Nanobody substitutions against FliW

The target was the flagellar assembly factor FliW from Campylobacterales.

Target sequence: MQFELKLPLLGFESIKQMKLTKIDDIFMQLENDTDDNKPSFTLINPFVLKPYEIDIPDSVLALLEINENSNILIFNIVVIHKPLNKSTINFLAPLIFNTDTNTMVQTILDGKAAQNHGMSECIGDFLNQGEAENA

Starting nanobody (numbered sequentially along the chain): QVKLQESGGGLVQPGESLTLSCAVSVRLSDFLVLGWYRQAPGKQREMVASILYLDRLNYLDSVKGRFTVSRDNTKNTVKLQMNSLKPEDTAIYYCNAYESDDYNQRHYWGQGTQVTVSS

Predicted complex (target, then binder):
Amino acid sequence: MQFELKLPLLGFESIKQMKLTKIDDIFMQLENDTDDNKPSFTLINPFVLKPYEIDIPDSVLALLEINENSNILIFNIVVIHKPLNKSTINFLAPLIFNTDTNTMVQTILDGKAAQNHGMSECIGDFLNQGEAENA
Amino acid sequence: QVKLQESGGGLVQPGESLTLSCAVSVRLSDFLVLGWYRQAPGKQREMVASILYLDRLNYLDSVKGRFTVSRDNTKNTVKLQMNSLKPEDTAIYYCNAYESDDYNQRHYWGQGTQVTVSS
């Protein structure tokens, strides 16, 4: 699915569109579809890792035209390391997608969210096997 | 329409136990995260217990060792066993389910059930 960037990505200011594709239940691929496929980002759904309560800034809501009826996605960039469980997630700078308008931005959380969310947290700390009752 | 309905709340004395149940109108496998939140008067809503990806369990620090979250996929129910209840546990308890598809990410909430622990 293609998205228009409404704000430049830091370090990649020439990119105007990106393609989002599903890898599996927890990982996504975000890539530049218009050129030699640069840059490419691995993304993760942060809500499967921990409670991830964020307030989307009013400027982002306006920029993406988000309202209470909008279809939105939130994903975070993962920096892949070896072994995979040492890979790191940026909880501070989520990517926000409006699938009704095909627009996206990366935003940086501030205030209390910035105090509770790190820029480089190890995903292995959140992927430990838990227990749940199954029938 | 996805519906969540909590039950099992009530008035208890300190040290007693309660079991909360959440009936879900669709299969639990439709959700990536299932859990319980609570809100006391004058406080913000807080996560109490969650069943996360790969069935990883996550708990609020103040309830660890006292509360246990579980699910029954056959009955489409999520349960919260609350042992050794304290007055500080007094709140409205909400069931929460999180789904993500290719186009949207949604949180569903129940209407809440009151738990009151007498002082």
């Amino acid at each position: 699915m293609q998205f228009e960037l409404k704000l430049p990505l830091l370090g990649f200011e020439s990119i105007k569109q990106m393609k989002l594709t599903k890898i599996d239940d927890i990982f996504m691929q975000l890539e530049n579809d218009t050129d030699d496929n640069k840059p490419s980002f691995t993304l993760i759904n942060p809500f499967v890792l921990k409670p991830y309560e964020i307030d989307i800034p009013d400027s982002v809501l306006a920029l993406l035209e988000i309202n209470e009826n909008s279809n939105i996605l939130i994903f975070n960039i993962v920096v892949i390391h070896k072994p995979l469980n040492k890979s790191t997630i940026n909880f501070l700078a989520p990517l926000i997608f409006n699938t009704d308008t095909n627009t996206m931005v990366q935003t940086i959380l501030d205030g209390k969210a910035a105090q509770n969310h790190g820029m480089s947290e190890c995903i292995g700390d959140f992927l430990n096997q838990g227990e749940a009752e199954n029938a | 329409q996805v519906k969540l309905q909590e039950s099992g709340g009530g008035l208890v004395q300190p040290g007693e136990s309660l079991t909360l149940s959440c009936a879900v109108s669709v299969r639990l496998s439709d959700f990536l995260v299932l859990g319980w939140y609570r809100q006391a008067p004058g406080k913000q809503r807080e996560m109490v217990a969650s069943i996360l990806y790969l069935d990883r369990l996550n708990y609020l620090d103040s309830v660890k060792g006292r509360f246990t979250v579980s699910r029954d996929n056959t009955k489409n129910t999520v349960k919260l066993q609350m042992n050794s209840l304290k007055p500080e546990d007094t709140a409205i308890y909400y069931c929460n389910a999180y789904e993500s598809d290719d186009y949207n990410q949604r949180h569903y909430w129940g209407q809440g059930t009151q738990v009151t622990v007498s002082s």

All structures and outcomes were computed rather than measured, with the effect of each substitution inferred from the modelled interface.

The first mutant carried D101E in CDR3, where the aspartate had only grazed the target's L73. Versus the starting design, it was predicted to be the stronger binder, and it became the template. E101 made no steady contact, but the nanobody's Y53 and L54 gained packing on target L127, and its Y98 on target V48, while its Y103 and N104 lost some contacts. Any benefit was probably indirect, through a shift in how the loops sat.

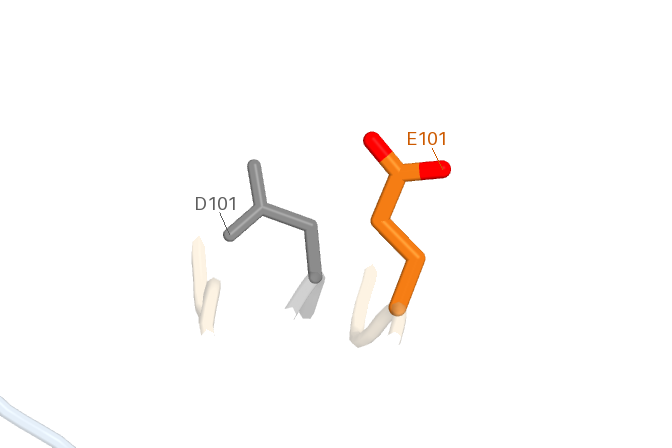
D101E, with no target residue near enough to draw; close-ups show the old side chain in gray, the new one in orange and target residues in blue. These views use one predicted model apiece and draw its polar contacts as dashes; the text follows the consensus of the predictions, so the two can differ.

L57Y replaced a CDR2 leucine that lightly touched target A132. Predicted binding after the substitution was greatly reduced. The tyrosine only brushed target A132, E133 and N134. The nanobody's Y59 reached target A135, but its V33 and Y53 lost contacts with target V48, and its L54 lost a hydrogen bond to target Q129. The ring may have unsettled the neighbouring residues.

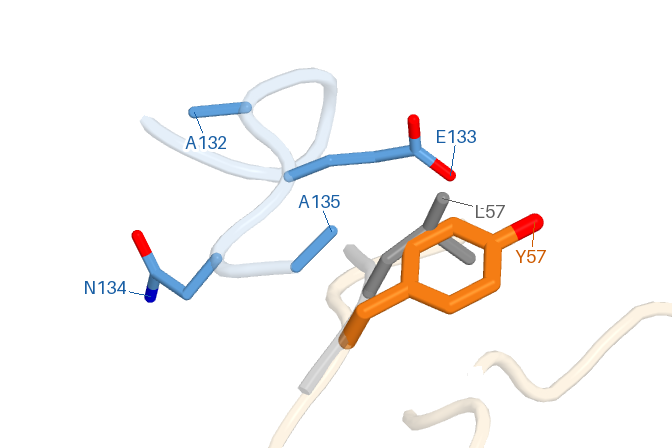
L57Y beside target A132, E133, N134 and A135.

D55T changed a CDR2 aspartate in loose contact with target Q129 and A132 to N134. With it, the target was expected to be held far more weakly. No reliable pose emerged, which such light contacts did not explain. Threonine branches close to the backbone and may have disfavoured the loop's shape.

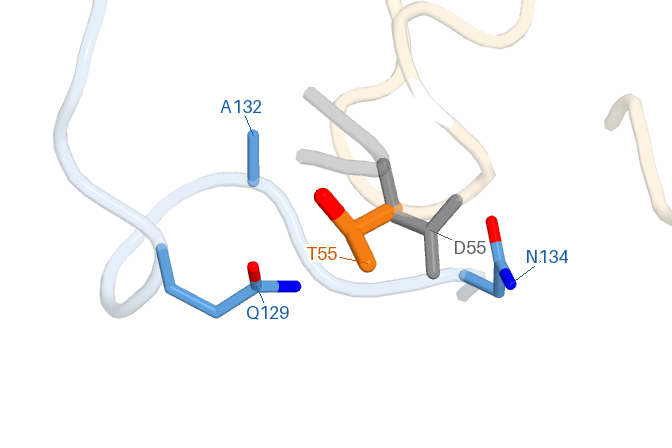
D55T overlaid on the template's pose, with target Q129, A132 and N134.

L57Q put a polar amide in place of the leucine that skimmed target A132. Its computed effect was to weaken binding sharply, and the complex could not be modelled with confidence. Since tyrosine had also fared badly, leucine's compact, nonpolar shape may have supported CDR2 more than its slight target contact suggested.

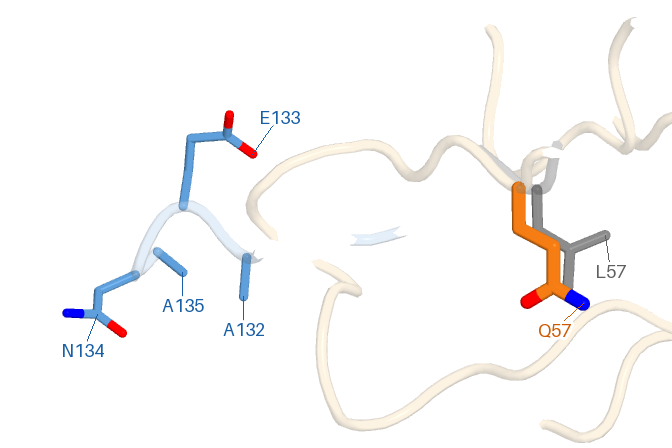
L57Q near target A132 through A135.

L52M altered a CDR2 leucine at the fringe of target F47, V48, L49 and K50. When it was introduced, predicted binding improved, and this mutant became the template. The methionine packed against target K50 and P51. Its longer, flexible side chain probably reached nonpolar surface that the branched leucine had only approached.

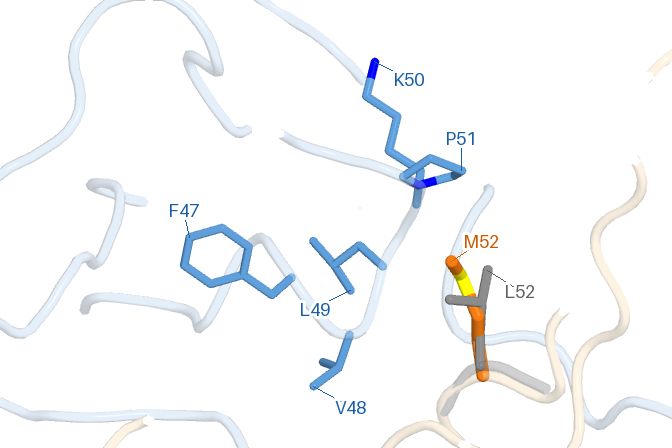
L52M alongside target F47, V48, L49, K50 and P51.

Y53L removed a CDR2 ring that rested on target I26, V48 and L127, at a position whose backbone hydrogen-bonded to that of V48. Versus the template, the mutant was predicted to be a much weaker binder. Leucine kept the packing on I26 and V48 but lost L127 and the backbone bond, although the nanobody's Q105 gained contact with target F47. Spanning this hydrophobic patch seemed to require the tyrosine's reach.

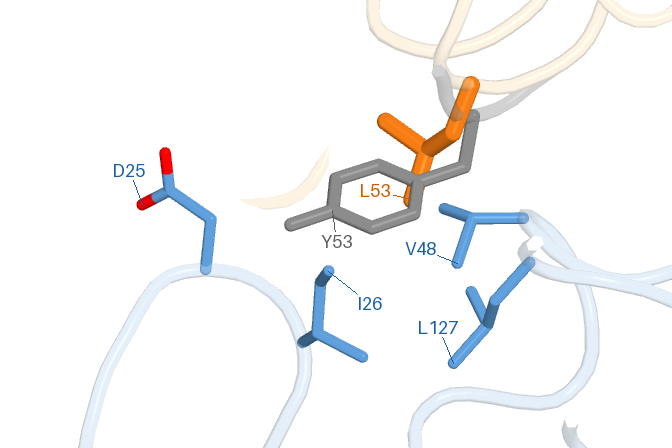
Y53L with target D25, I26, V48 and L127.

L54Y enlarged a CDR2 leucine that packed on target L127 and N128 and hydrogen-bonded through its backbone to Q129 and G130. Modelled binding afterwards was much reduced. The tyrosine retained L127 and G130 but lost N128 and Q129. The nanobody's Q105 again gained target F47, while its Y53 lost target L127 and its D55 lost contacts with target G130 and A132. The ring was probably too bulky to let CDR2 lie closely along the target's C-terminal segment.

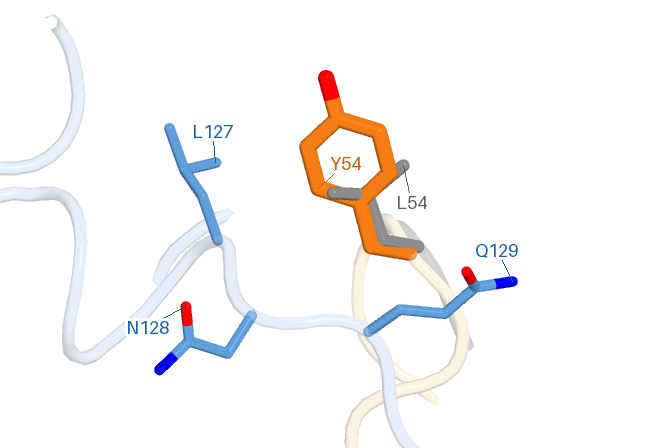
L54Y against target L127, N128 and Q129.

D55T was then tried on the current template, where the aspartate packed on target G130 and A132 and paired its backbone with those of E131 and A132. The mutant was expected to hold the target far more weakly. Again there was no dependable pose, consistent with threonine disturbing the loop geometry needed for that pairing.

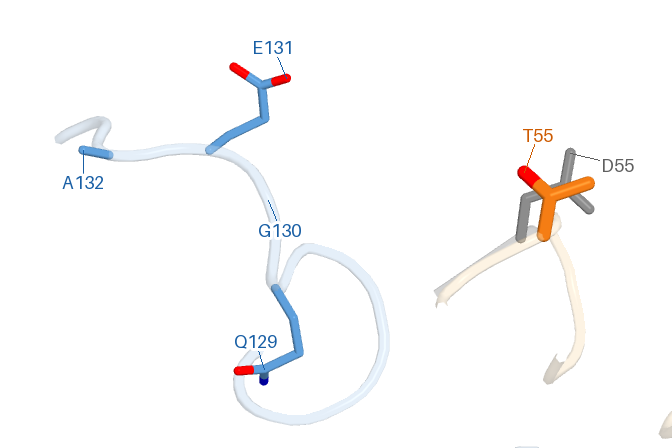
D55T beside target Q129, G130, E131 and A132.

S100G removed the side chain of a CDR3 serine that hydrogen-bonded to target N45. This was predicted to weaken binding severely, and the mutant could not be placed confidently. Glycine lacks the hydroxyl and also frees the backbone, so the loss of a polar anchor, a looser CDR3 or both could have been responsible.

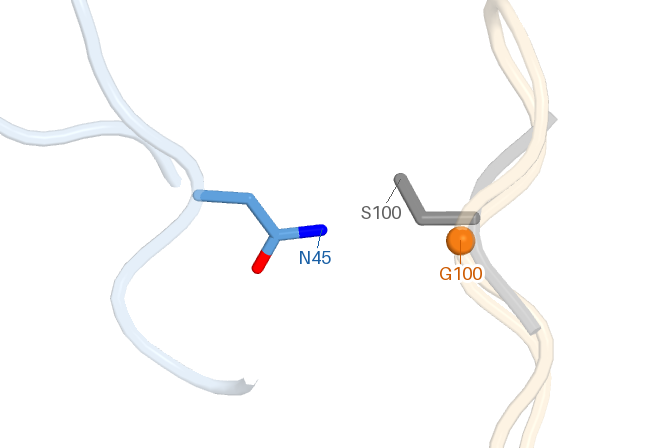
S100G next to target N45.

R56E reversed the charge of a CDR2 arginine that hydrogen-bonded to the backbone of target L49 and F126 and lay against F126 and N128. On its introduction, predicted binding declined steeply, leaving no trustworthy pose. Arginine can donate hydrogen bonds to backbone carbonyls, whereas the shorter, negative glutamate would probably be repelled by them.

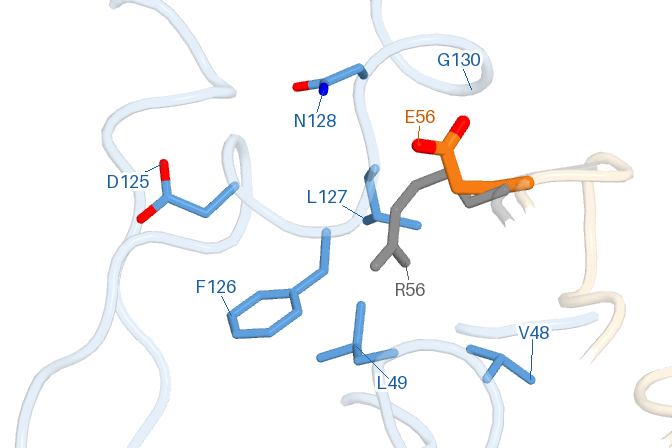
R56E among target V48, L49, D125, F126, L127, N128 and G130.

Y103F deleted the hydroxyl of a CDR3 tyrosine that packed on target M1, L20, M28 and L73. The tyrosine also hydrogen-bonded to the backbone of M1 and L20 and, through its own backbone, to target N71. The mutant was predicted to be about as good a binder as the template, which was retained. Phenylalanine kept all the packing and none of the hydrogen bonds, suggesting that the ring's hydrophobic fit was what mattered here.

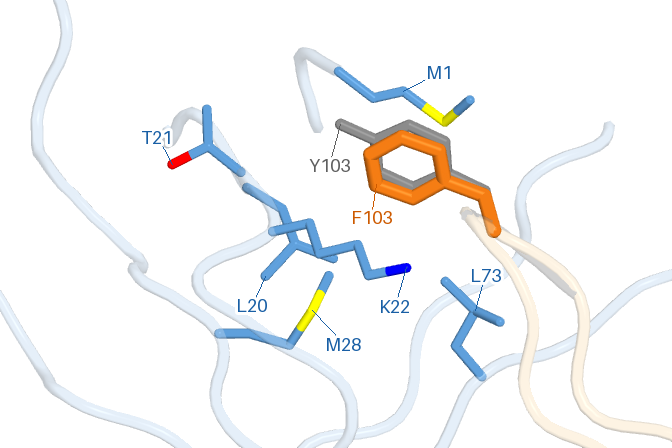
Y103F with target M1, L20, T21, K22, M28 and L73.

Y98D exchanged a CDR3 tyrosine that hydrogen-bonded to target N45 and packed on N45, F47 and V48. Computed binding after the exchange was heavily reduced, with no convincing pose. Aspartate was probably too short to cover this surface, and would have put a charge beside hydrophobic side chains.

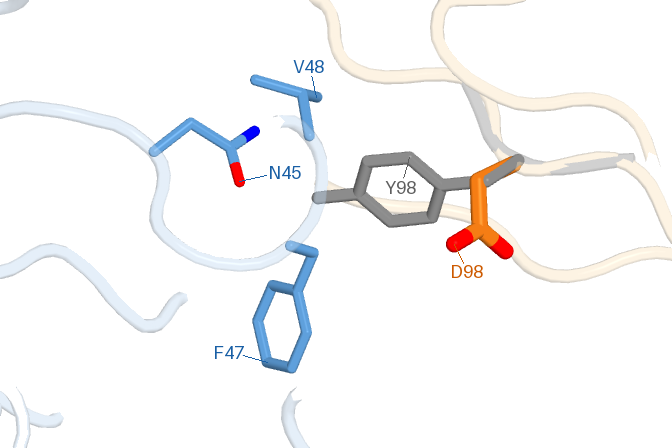
Y98D superimposed on the template's pose, with target N45, F47 and V48.

N58V replaced a CDR2 asparagine that sat against target P51. With valine there, the target was expected to be held more tightly, and the substitution joined the template. V58 also packed on P51, and the nanobody's R56 lost its contact with target N128. No new contact explained the gain, but a nonpolar side chain plausibly suited the proline ring better than an amide did.

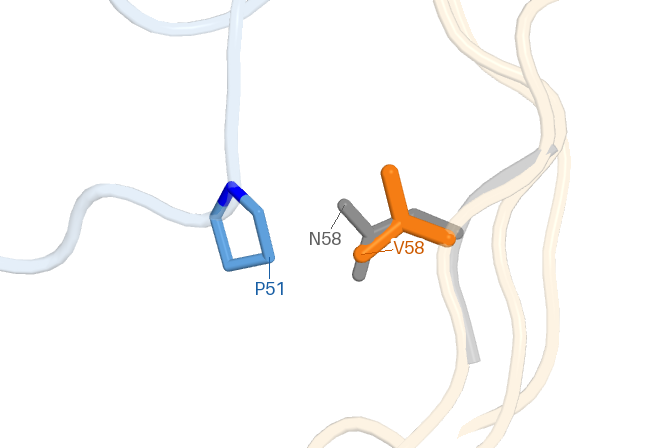
N58V against target P51.

D102E lengthened a CDR3 aspartate that formed a salt bridge with target K22. Its predicted effect was to leave binding about as it was, so the template kept D102. The glutamate packed against K22 without the salt bridge, which suggested that the exact geometry of this charge pair mattered little.

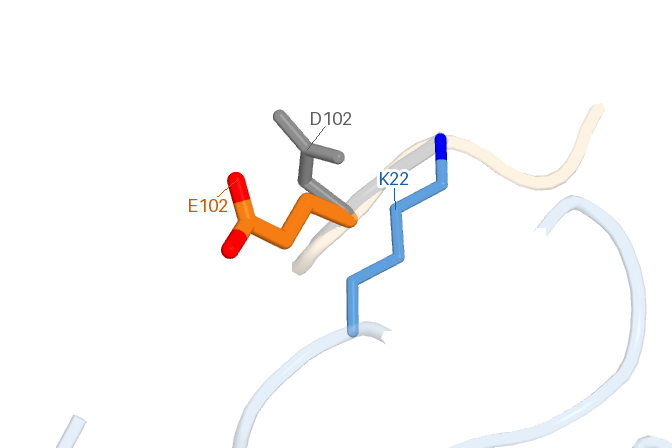
D102E next to target K22.

L54A trimmed the CDR2 leucine that lay on target L127 and N128 and made backbone hydrogen bonds to Q129 and G130. When it was introduced, modelled binding declined, though less than with tyrosine. Alanine kept the G130 bond and touched Q129, but lost the Q129 hydrogen bond and the packing on L127 and N128. Together these mutants pointed to a site that preferred a medium-sized hydrophobic residue and tolerated a small one better than a large one.

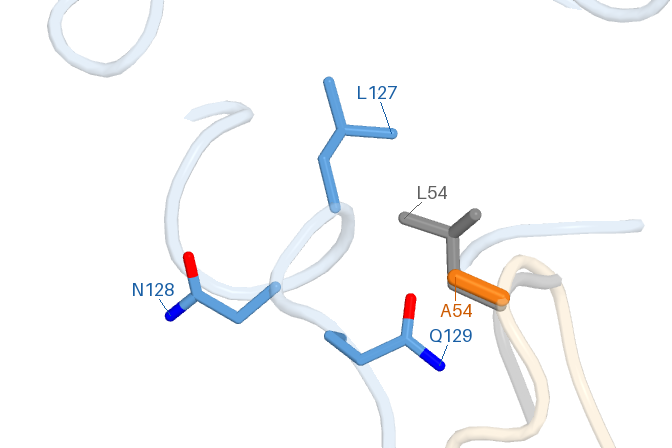
L54A with target L127, N128 and Q129.

Q105D changed a CDR3 glutamine that packed on target L73 and hydrogen-bonded to the backbone of I74. Versus the template, the mutant was predicted to be a far weaker binder. Aspartate still touched L73 but lost the I74 bond, probably because it was shorter and had no amide to donate one. The nanobody's S100 and Y103 lost hydrogen bonds to target N45 and M1, respectively, and its L57 left target A132, while its L32 gained contact with target D25.

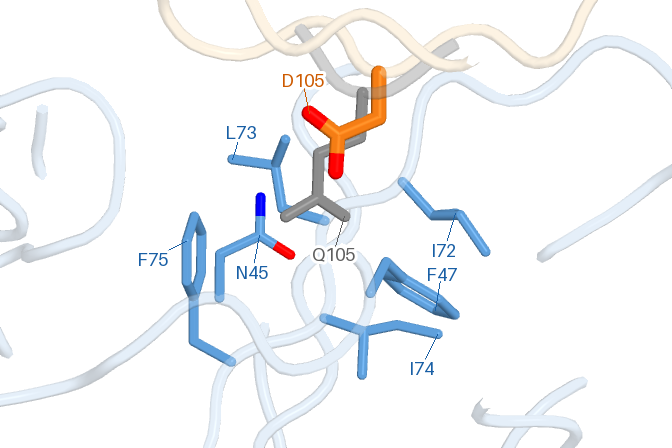
Q105D with target N45, F47, I72, L73, I74 and F75.

D55P substituted the CDR2 aspartate that packed on target G130 and A132 and paired with the backbone of E131 and A132. Predicted binding afterwards was drastically reduced. Proline only grazed G130. The nanobody's Y53 lost target L127 and its bond to V48, and its L54 lost the bond to target G130, although its H107 gained target F47. Proline has no backbone NH and, like threonine, restricts the backbone, so it probably distorted the loop.

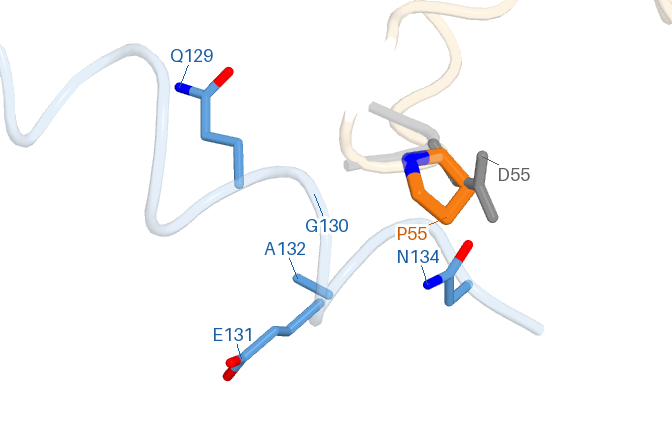
D55P near target Q129, G130, E131, A132 and N134.

The best design overall carried D101E, L52M and N58V, and was predicted to bind far better than the starting nanobody, with a confidently modelled interface.

Final nanobody: QVKLQESGGGLVQPGESLTLSCAVSVRLSDFLVLGWYRQAPGKQREMVASIMYLDRLVYLDSVKGRFTVSRDNTKNTVKLQMNSLKPEDTAIYYCNAYESEDYNQRHYWGQGTQVTVSS

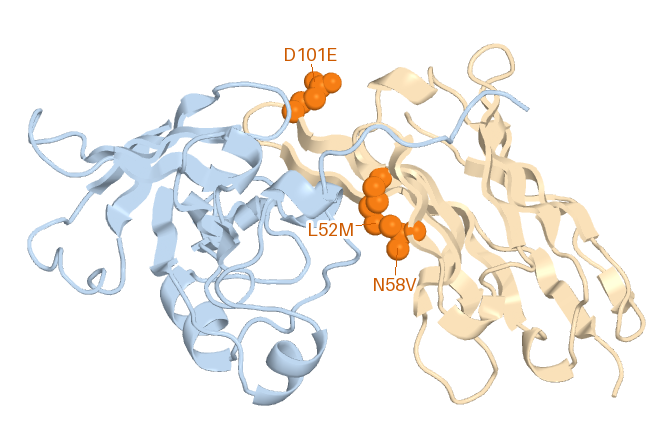
The final complex, with the target in pale blue, the nanobody in pale orange and the substituted side chains as orange spheres.

The predictions favoured a binder that covered FliW's hydrophobic surface around I26, F47, V48, P51 and L127 while following the backbone of its C-terminal segment. In the nanobody's CDR2, that meant flexible methionine at 52 and valine at 58 against target P51, tyrosine at 53, leucine at 54 and 57, aspartate at 55 to preserve backbone pairing, and arginine at 56 to donate hydrogen bonds. In CDR3, they favoured Y98 and S100 at target N45, an aromatic ring at 103 against target M1, L20, M28 and L73, and Q105 to reach the backbone of target I74. Glutamate was preferred at 101 despite making no steady contact, and either acidic residue served at 102.

The predictions argued against acidic residues at nanobody positions 56, 98 and 105, threonine or proline at 55, glycine at 100, leucine at 53, tyrosine or alanine at 54, and tyrosine or glutamine at 57. Light contact with the target did not make a position safe to change, particularly in CDR2.